An antibody Fv against a VapC family toxin

The surface covered by this antibody fragment combined helices and neighbouring loops, with hydrophobic side chains lying among charged ones. It belonged to a bacterial VapC family toxin from a type II toxin-antitoxin system. Every structure here came from a model, and every effect on binding was predicted from those structures, not measured.

Target sequence: MMLFDTCALLWVTLDPDSLTEEERNIALSDFEAGEAAVSSISFWEVGAKIKKNRIDIGMPLEEYIHKIHLFGGFEIIPVDEMIWMENIRLNWDHRDPADRTIVATAGLRGIPILTKDMTIRAYYPNQGWL

Starting heavy and light chains: VH: QVQLQQSGADLVRPGASVKLSCTASGFDLFFFSLHWVKQRPEQGLEWIGRINPQSGDTKYAPKFQDKATLTADTSSNTAYLQLSSLTSEDTAVYYCGRIAYFSSWGQGTTLTVSS VL: DIVMTQSQKLMSTSVGDRVSITCKASQIIGNRVAWYQQKPGQSPKPLIYLASQRNTGVPDRFTGSGSGTDFTLTINNVQSDDLADYFCLQTSSYPFTFGAGTKLELK

A model of the two together, with the target as the first chain:
């Protein structure tokens, strides 16, 4: 079980060719096995990226979320008060609430994070990609 | 409003080079891989190659390895396909786009190579 | 290179019919197949990705099926607007390769 960050989610579901062969094999193995998890905060981040003209996913966000549920390959982890408390408690100068929520979620679950974000990788050493 | 706008039709002589452009509006063109496709009326669709936006790495189909060069200009949100040593076989419509799991294609650029 | 074979170059049909367009890969490619529709003077329009997933705005009468090497695009209740060329594409390995296309026309 690995927690996918927002970019990893987008690449695996929409454009695996953005990944190297090794990265793709690792991510797709967990996704196809039903061993992938994603925080619900990632859907907020997707919506924010669309609204800021940073990405286009070729469908409404609601449809994308629905397809993620239908695939059955992701556990979608809601952000509850325990995750928010852990987010606040992180001894981490990084202020991005979404990144902190992702790290908090993975930490509470004791699982790796699948990410290329070097700021997350420096803080959370339990990583899905090399 | 999301659009991929390609450069206009071009008429060039054999032996010349040409640089075709693909500009995105409404999104960052380089969050996902960008692909180029050639279409001749009776030959169907041929994948030319793609550029990886994070690394700038390129991949080409073998038949285009010495013909095509893919580049990107992130500041103008524009990708380029350069074709060299043009022959009549390069007369085609050229598309840019995303073609993996989600597809979005430009309108195409008609290139005519004629003496 | 993986060869994608669409053995049916031309198919004739009637409005209301069910049509199946096939595509065969020269090696196992899992579900890494997309289907496109193209009308004269237009760029290809995406229909299906990952063998069976409809792109946004594609009517439910378009369905994709298959895995491994054998793939099918099925059009139920064919409409006159569905008369076009149809191409498969494999995205399993480079170079990506298209089928030669299947033209759908009225009887």

Numbering ran sequentially along each chain, without a standard antibody scheme. Binder residues are labelled heavy or light, and the residues they contacted belong to the target. Each step edited the current lead, initially the starting design.

Step 1 was heavy F31→K + light Y49→K + light Y94→N. Heavy F31 lay against target C7, L10, W11 and I55, while the tyrosines grazed K67 and D17 respectively. In this model, the edits appeared to leave the binder far worse at binding, and they were dropped. No reliable pose emerged. Placing a charged lysine in a hydrophobic patch was a plausible cause.

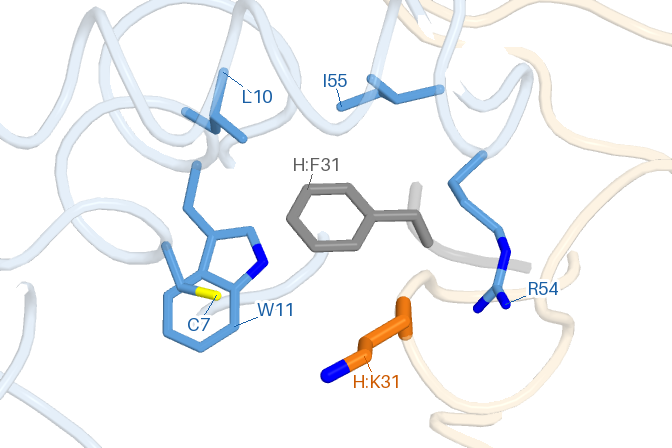
Heavy F31→K near target C7, L10, W11 and I55, with the old side chain gray, the new one orange and target residues blue. Each close-up shows one of several predicted models, with close polar atoms joined by dashes; a bond that most other predictions lack is treated as absent in the text.

Step 2 was heavy A100→T + light G30→K + light Y94→H. The alanine and tyrosine only brushed target D17, and the glycine had no stable contact. The variant was a stronger predicted binder and became the current lead. Heavy T100 rested against D15, light K30 formed a salt bridge with E32, and light H94 hydrogen-bonded to D17, which also gained a salt bridge from heavy R50. Better partners for these acidic residues probably helped.

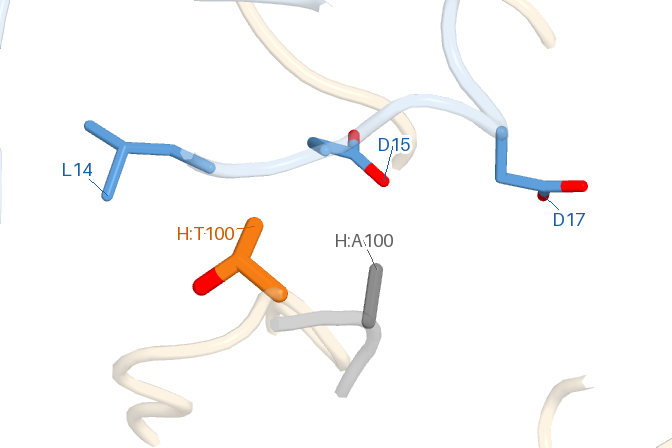
Heavy A100→T beside target L14, D15 and D17.

Step 3 was heavy F32→Y + heavy N52→R + light H94→N. Heavy F32 contacted target L10, W11, L14 and D15, heavy N52 hydrogen-bonded to the S18 backbone, and light H94 to D17. Against the target, this made for a far worse predicted binder, which was discarded. The model could not place it reliably, so no contacts were available to explain the loss.

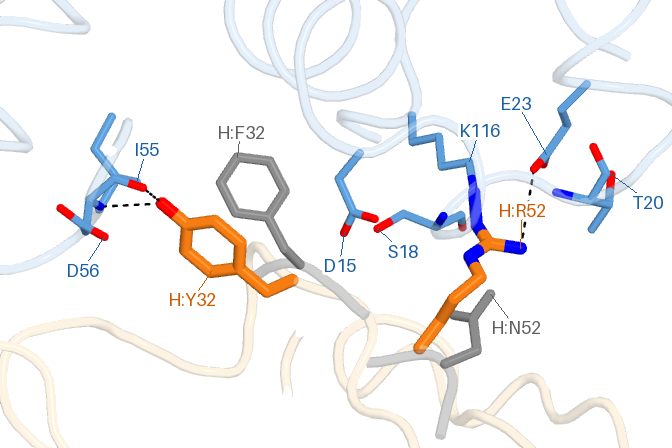
Heavy F32→Y + heavy N52→R with target D15, S18, E23 and D56.

Step 4 was heavy F32→L + heavy Y101→K + light F96→H. Besides the heavy F32 contacts, this involved heavy Y101, against target T13, L14 and P16, and light F96, at the edge of D17. The variant's computed affinity came out far behind, and the lead stood. Its pose was uncertain, but removing the aromatic rings around L14 may have cost hydrophobic contact.

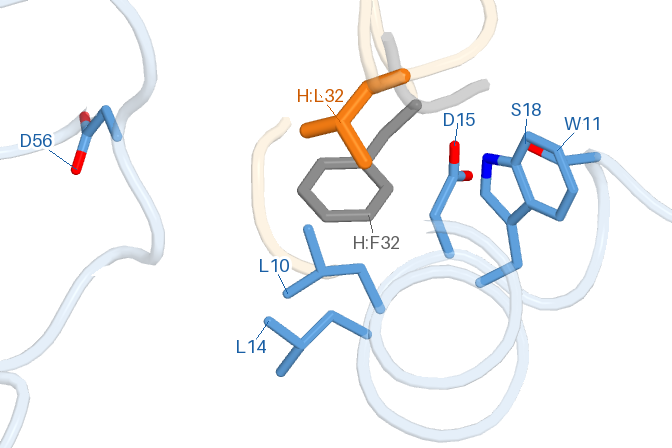
Heavy F32→L among target L10, W11, L14 and D15.

Step 5 was heavy D28→E + heavy S33→T + heavy I99→G. Heavy D28 made backbone hydrogen bonds with target N53 and R54, heavy S33 hydrogen-bonded to D15, D17 and S18, and heavy I99 grazed D15. It seemed that the edits left predicted affinity higher, and all were kept. The longer heavy E28 formed a salt bridge with R54, and the side chains of heavy T33 and T100 hydrogen-bonded to D15. These gains apparently outweighed contacts lost by heavy Y101 and F102.

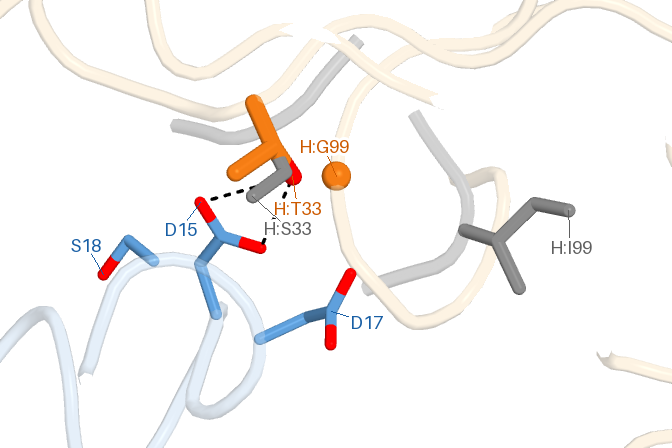
Heavy S33→T + heavy I99→G near target D15, D17 and S18.

Step 6 was heavy F32→D + heavy T100→I + light R54→N. Heavy F32 now covered target W11, L14 and D15, heavy T100 hydrogen-bonded to D15 and the D17 backbone, and light R54 skimmed E63 and K67. In the model, the binder appeared far worse at binding, so the edits were rejected. There was no dependable pose. An aspartate beside D15 could have been repelled, and isoleucine lacks threonine's hydroxyl.

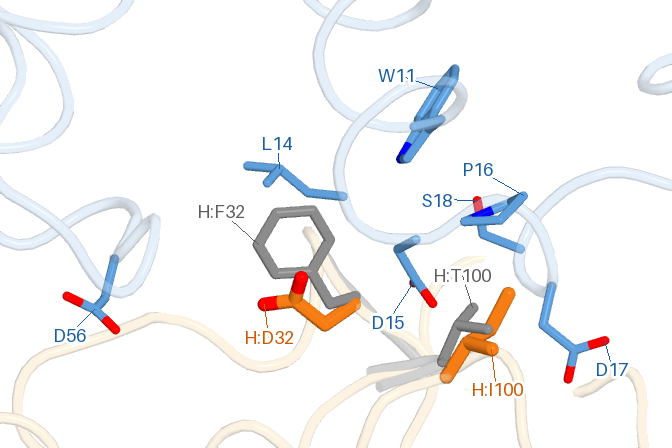
Heavy T100→I + heavy F32→D, laid onto the earlier design's pose, with target W11, L14, D15 and D17.

Step 7 was heavy F30→D + light T91→S + light S92→Y. None of the old residues touched the target consistently. The variant was a stronger binder in the prediction and became the current lead. Heavy D30 just reached R54, and the light edits made no lasting contact. Charge attraction was possible, but the contacts did not really explain the gain.

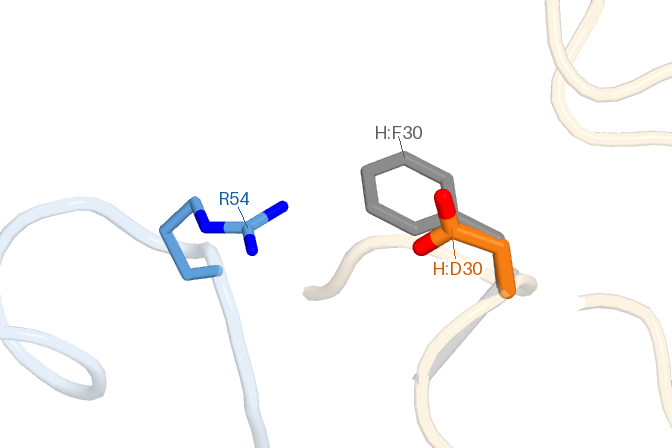
Heavy F30→D near target R54.

Step 8 was heavy E28→N + heavy D30→Y + heavy F32→Y. Heavy E28 held target N53 and R54, heavy D30 brushed R54, and heavy F32 covered W11, L14 and D15. These edits made for a far worse modelled binder and were dropped. The pose shifted, heavy N28 let go of R54, heavy Y32 kept only D15, and heavy F27 and F31 lost I55 and C7 respectively. Both charge pairing and hydrophobic fit seemed to suffer.

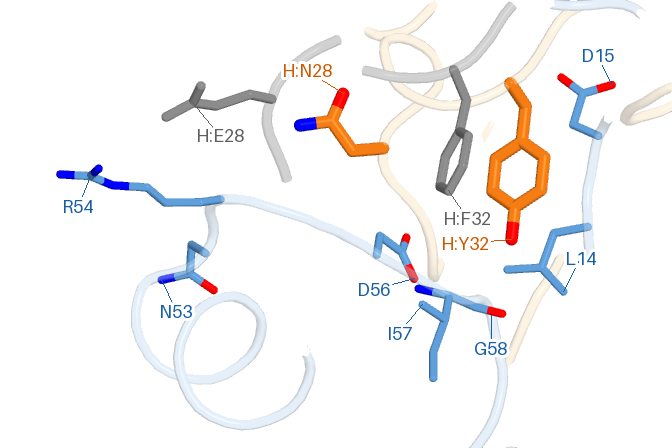
Heavy F32→Y + heavy E28→N with target L14, D15, N53 and R54.

Step 9 was heavy D30→N + heavy R98→S + light Y49→F. Heavy R98 formed a salt bridge and hydrogen bond with target D56, heavy D30 grazed R54, and light Y49 grazed M59 and K67. Predicted affinity came out about even, and the lead was retained. Both edited heavy residues lost contact, but heavy S104 hydrogen-bonded to D56 and light F49 settled against K67, perhaps compensating.

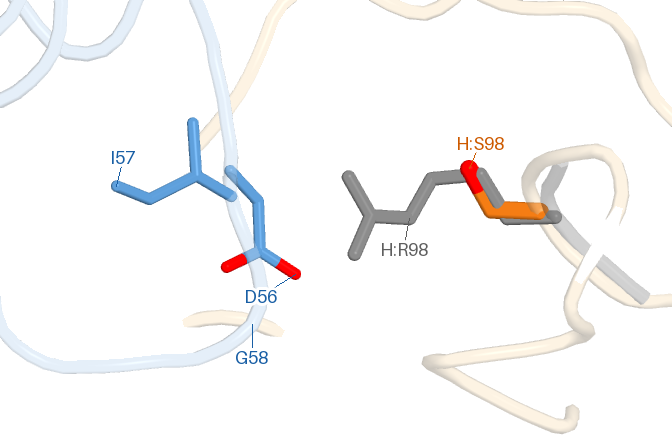
Heavy R98→S near target D56, I57 and G58.

Step 10 was heavy F27→A + heavy E28→I + light R54→A. Heavy F27 leaned on target I55 and D56, heavy E28 gripped N53 and R54, and light R54 skimmed E63 and K67. It seemed that this left computed affinity lower, and it was not kept. Heavy A27 no longer reached I55, heavy I28 touched R54 without polar bonds, and heavy F32 lost W11. A new backbone hydrogen bond from light A54 to K67 apparently could not make up for these.

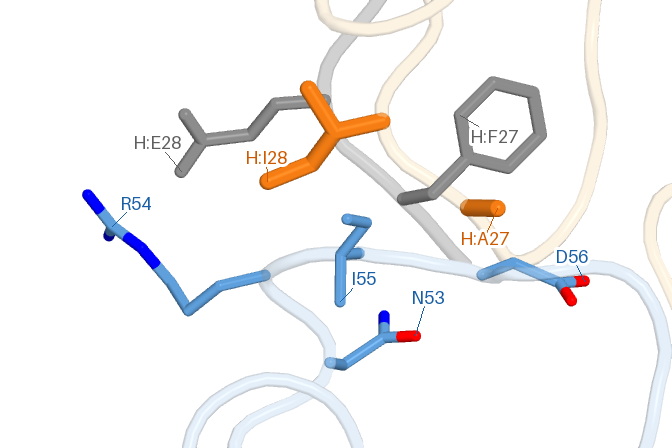
Heavy F27→A + heavy E28→I beside target N53, R54, I55 and D56.

Step 11 was heavy R50→A + light T56→E + light F96→L. Heavy R50 and light F96 met target D17, while light T56 touched M59 and hydrogen-bonded to E63 and the G58 backbone. The modelled binder appeared worse at binding and was set aside. Heavy A50 made no contact, light L96 hardly reached D17, and light E56 lay against M59 and P60 without hydrogen bonds. Losing the D17 salt bridge and placing an acid near E63 were likely costs.

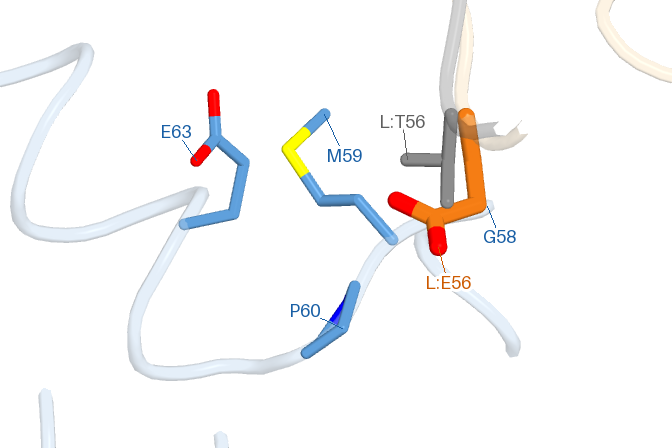
Light T56→E with target G58, M59, P60 and E63.

Step 12 was heavy G26→I + heavy F31→L + light T56→I. Heavy G26 brushed target N53 and I55, heavy F31 spanned C7, L10, W11 and I55, and light T56 bonded to G58 and E63. The variant was a weaker predicted binder, so the lead stayed. Heavy L31 kept W11 and I55 but lost C7 and L10, suggesting that leucine was too small. Light I56 touched G58 and P60 but had no hydroxyl to bond with.

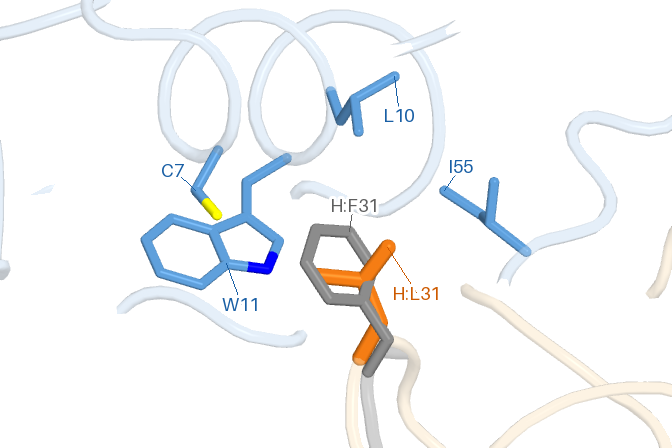
Heavy F31→L among target C7, L10, W11 and I55.

Step 13 was heavy F27→I + heavy F32→H + heavy S104→H. The phenylalanines lay against target I55 and D56, and W11, L14 and D15, respectively, while the serine grazed D56. The edits made for a far worse computed binder and were discarded. Heavy I27 spread across N53 to D56, but heavy E28 lost its backbone bonds there, and heavy H32 kept only D15. Wider contact at one position apparently came at a neighbour's expense.

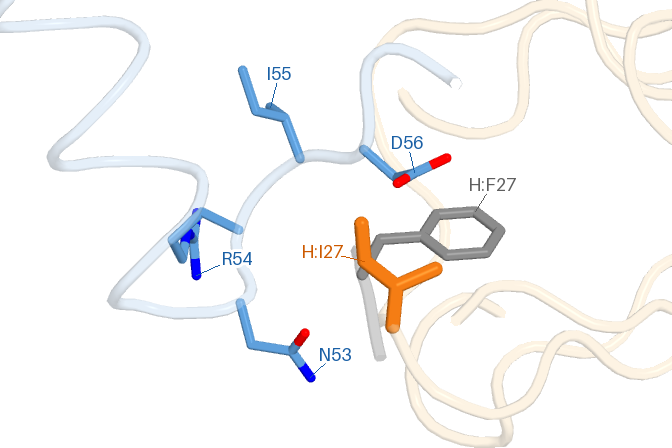
Heavy F27→I beside target N53, R54, I55 and D56.

Step 14 was heavy F32→T + heavy R98→T + heavy Y101→F. The old residues met target W11, L14 and D15, then D56, then L14 and P16. Predicted affinity came out behind, and the lead held. Heavy F101 preserved the tyrosine's contacts, whereas heavy T98 lost D56 and heavy T32 only grazed D15. Since losing heavy R98 had been tolerated in step 9, the missing ring at heavy 32 was the likelier cause.

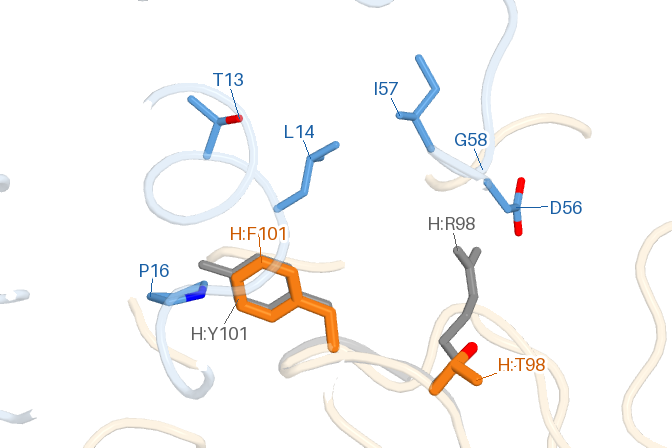
Heavy Y101→F + heavy R98→T with target L14, P16 and D56.

Step 15 was heavy R98→N + heavy T100→K + light T56→R. These residues had hydrogen-bonded to target D56, to D15 and D17, and to G58 and E63, respectively. It seemed that the edits left modelled affinity far lower, and they were dropped. All those bonds vanished, although heavy S104 again picked up D56. Neither new positive charge formed a salt bridge, suggesting that these sites suited a short hydroxyl side chain better.

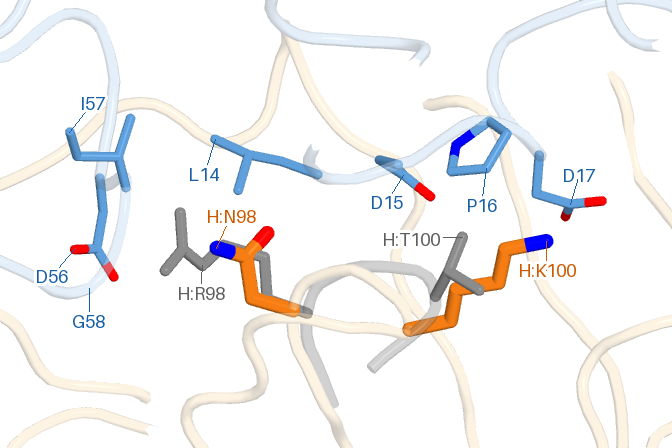
Heavy T100→K + heavy R98→N near target D15, P16, D17 and D56.

Step 16 was heavy R50→H + heavy T100→M + light T56→N. Heavy R50 paired with target D17, heavy T100 bonded to D15 and D17, and light T56 to G58 and E63. In this model, the binder appeared far worse at binding, and the lead remained. Heavy H50 touched D17 without a salt bridge, heavy M100 kept only its backbone hydrogen bond, and light N56 merely touched M59. Contact alone apparently could not replace the polar bonds.

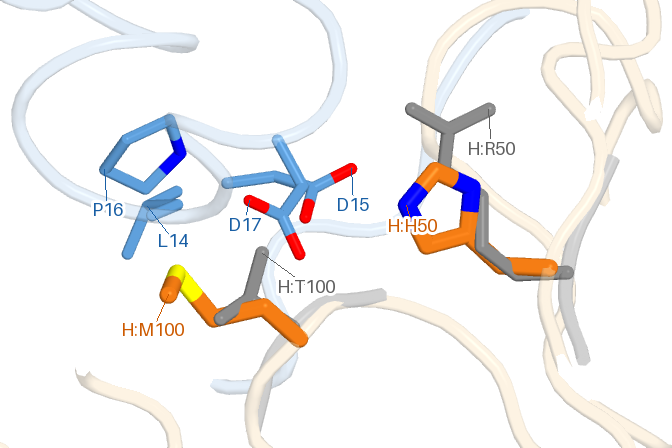
Heavy T100→M + heavy R50→H beside target D15, P16 and D17.

The best design was the step 7 variant, predicted to bind far better than the start, with a confidently modelled interface. It carried heavy D28→E + F30→D + S33→T + I99→G + A100→T and light G30→K + T91→S + S92→Y + Y94→H.

Final sequences: VH: QVQLQQSGADLVRPGASVKLSCTASGFELDFFTLHWVKQRPEQGLEWIGRINPQSGDTKYAPKFQDKATLTADTSSNTAYLQLSSLTSEDTAVYYCGRGTYFSSWGQGTTLTVSS VL: DIVMTQSQKLMSTSVGDRVSITCKASQIIKNRVAWYQQKPGQSPKPLIYLASQRNTGVPDRFTGSGSGTDFTLTINNVQSDDLADYFCLQSYSHPFTFGAGTKLELK

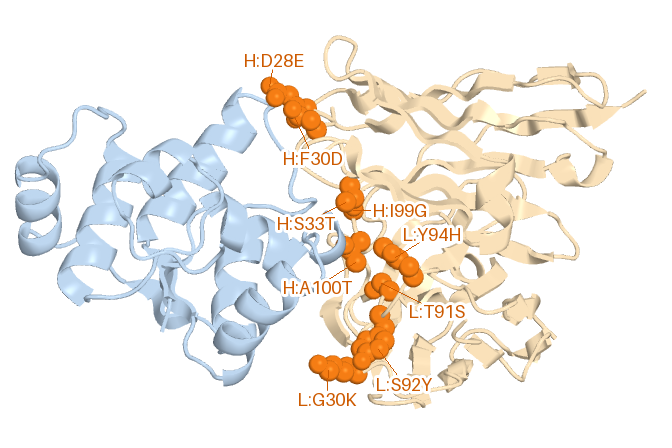
The final complex, target pale blue and binder pale orange, with side chains that differ from the start as orange spheres.

Because edits always came in groups, lessons about single positions remain inferences. The predictions favored phenylalanines at heavy 27, 31 and 32 and an aromatic ring at heavy 101, covering the target's hydrophobic C7, L10, W11, L14, P16 and I55. They favored threonines at heavy 33 and 100 for D15, heavy R50 and light H94 for D17, and light T56 for G58 and E63. Salt bridges from heavy E28 to R54 and light K30 to E32 accompanied gains, while that from heavy R98 to D56 looked replaceable. The changes to avoid were shrinking the aromatic residues or making them more polar, removing the charges facing R54 and D17, and trading well-placed threonines for larger side chains, even ones whose charge looked complementary.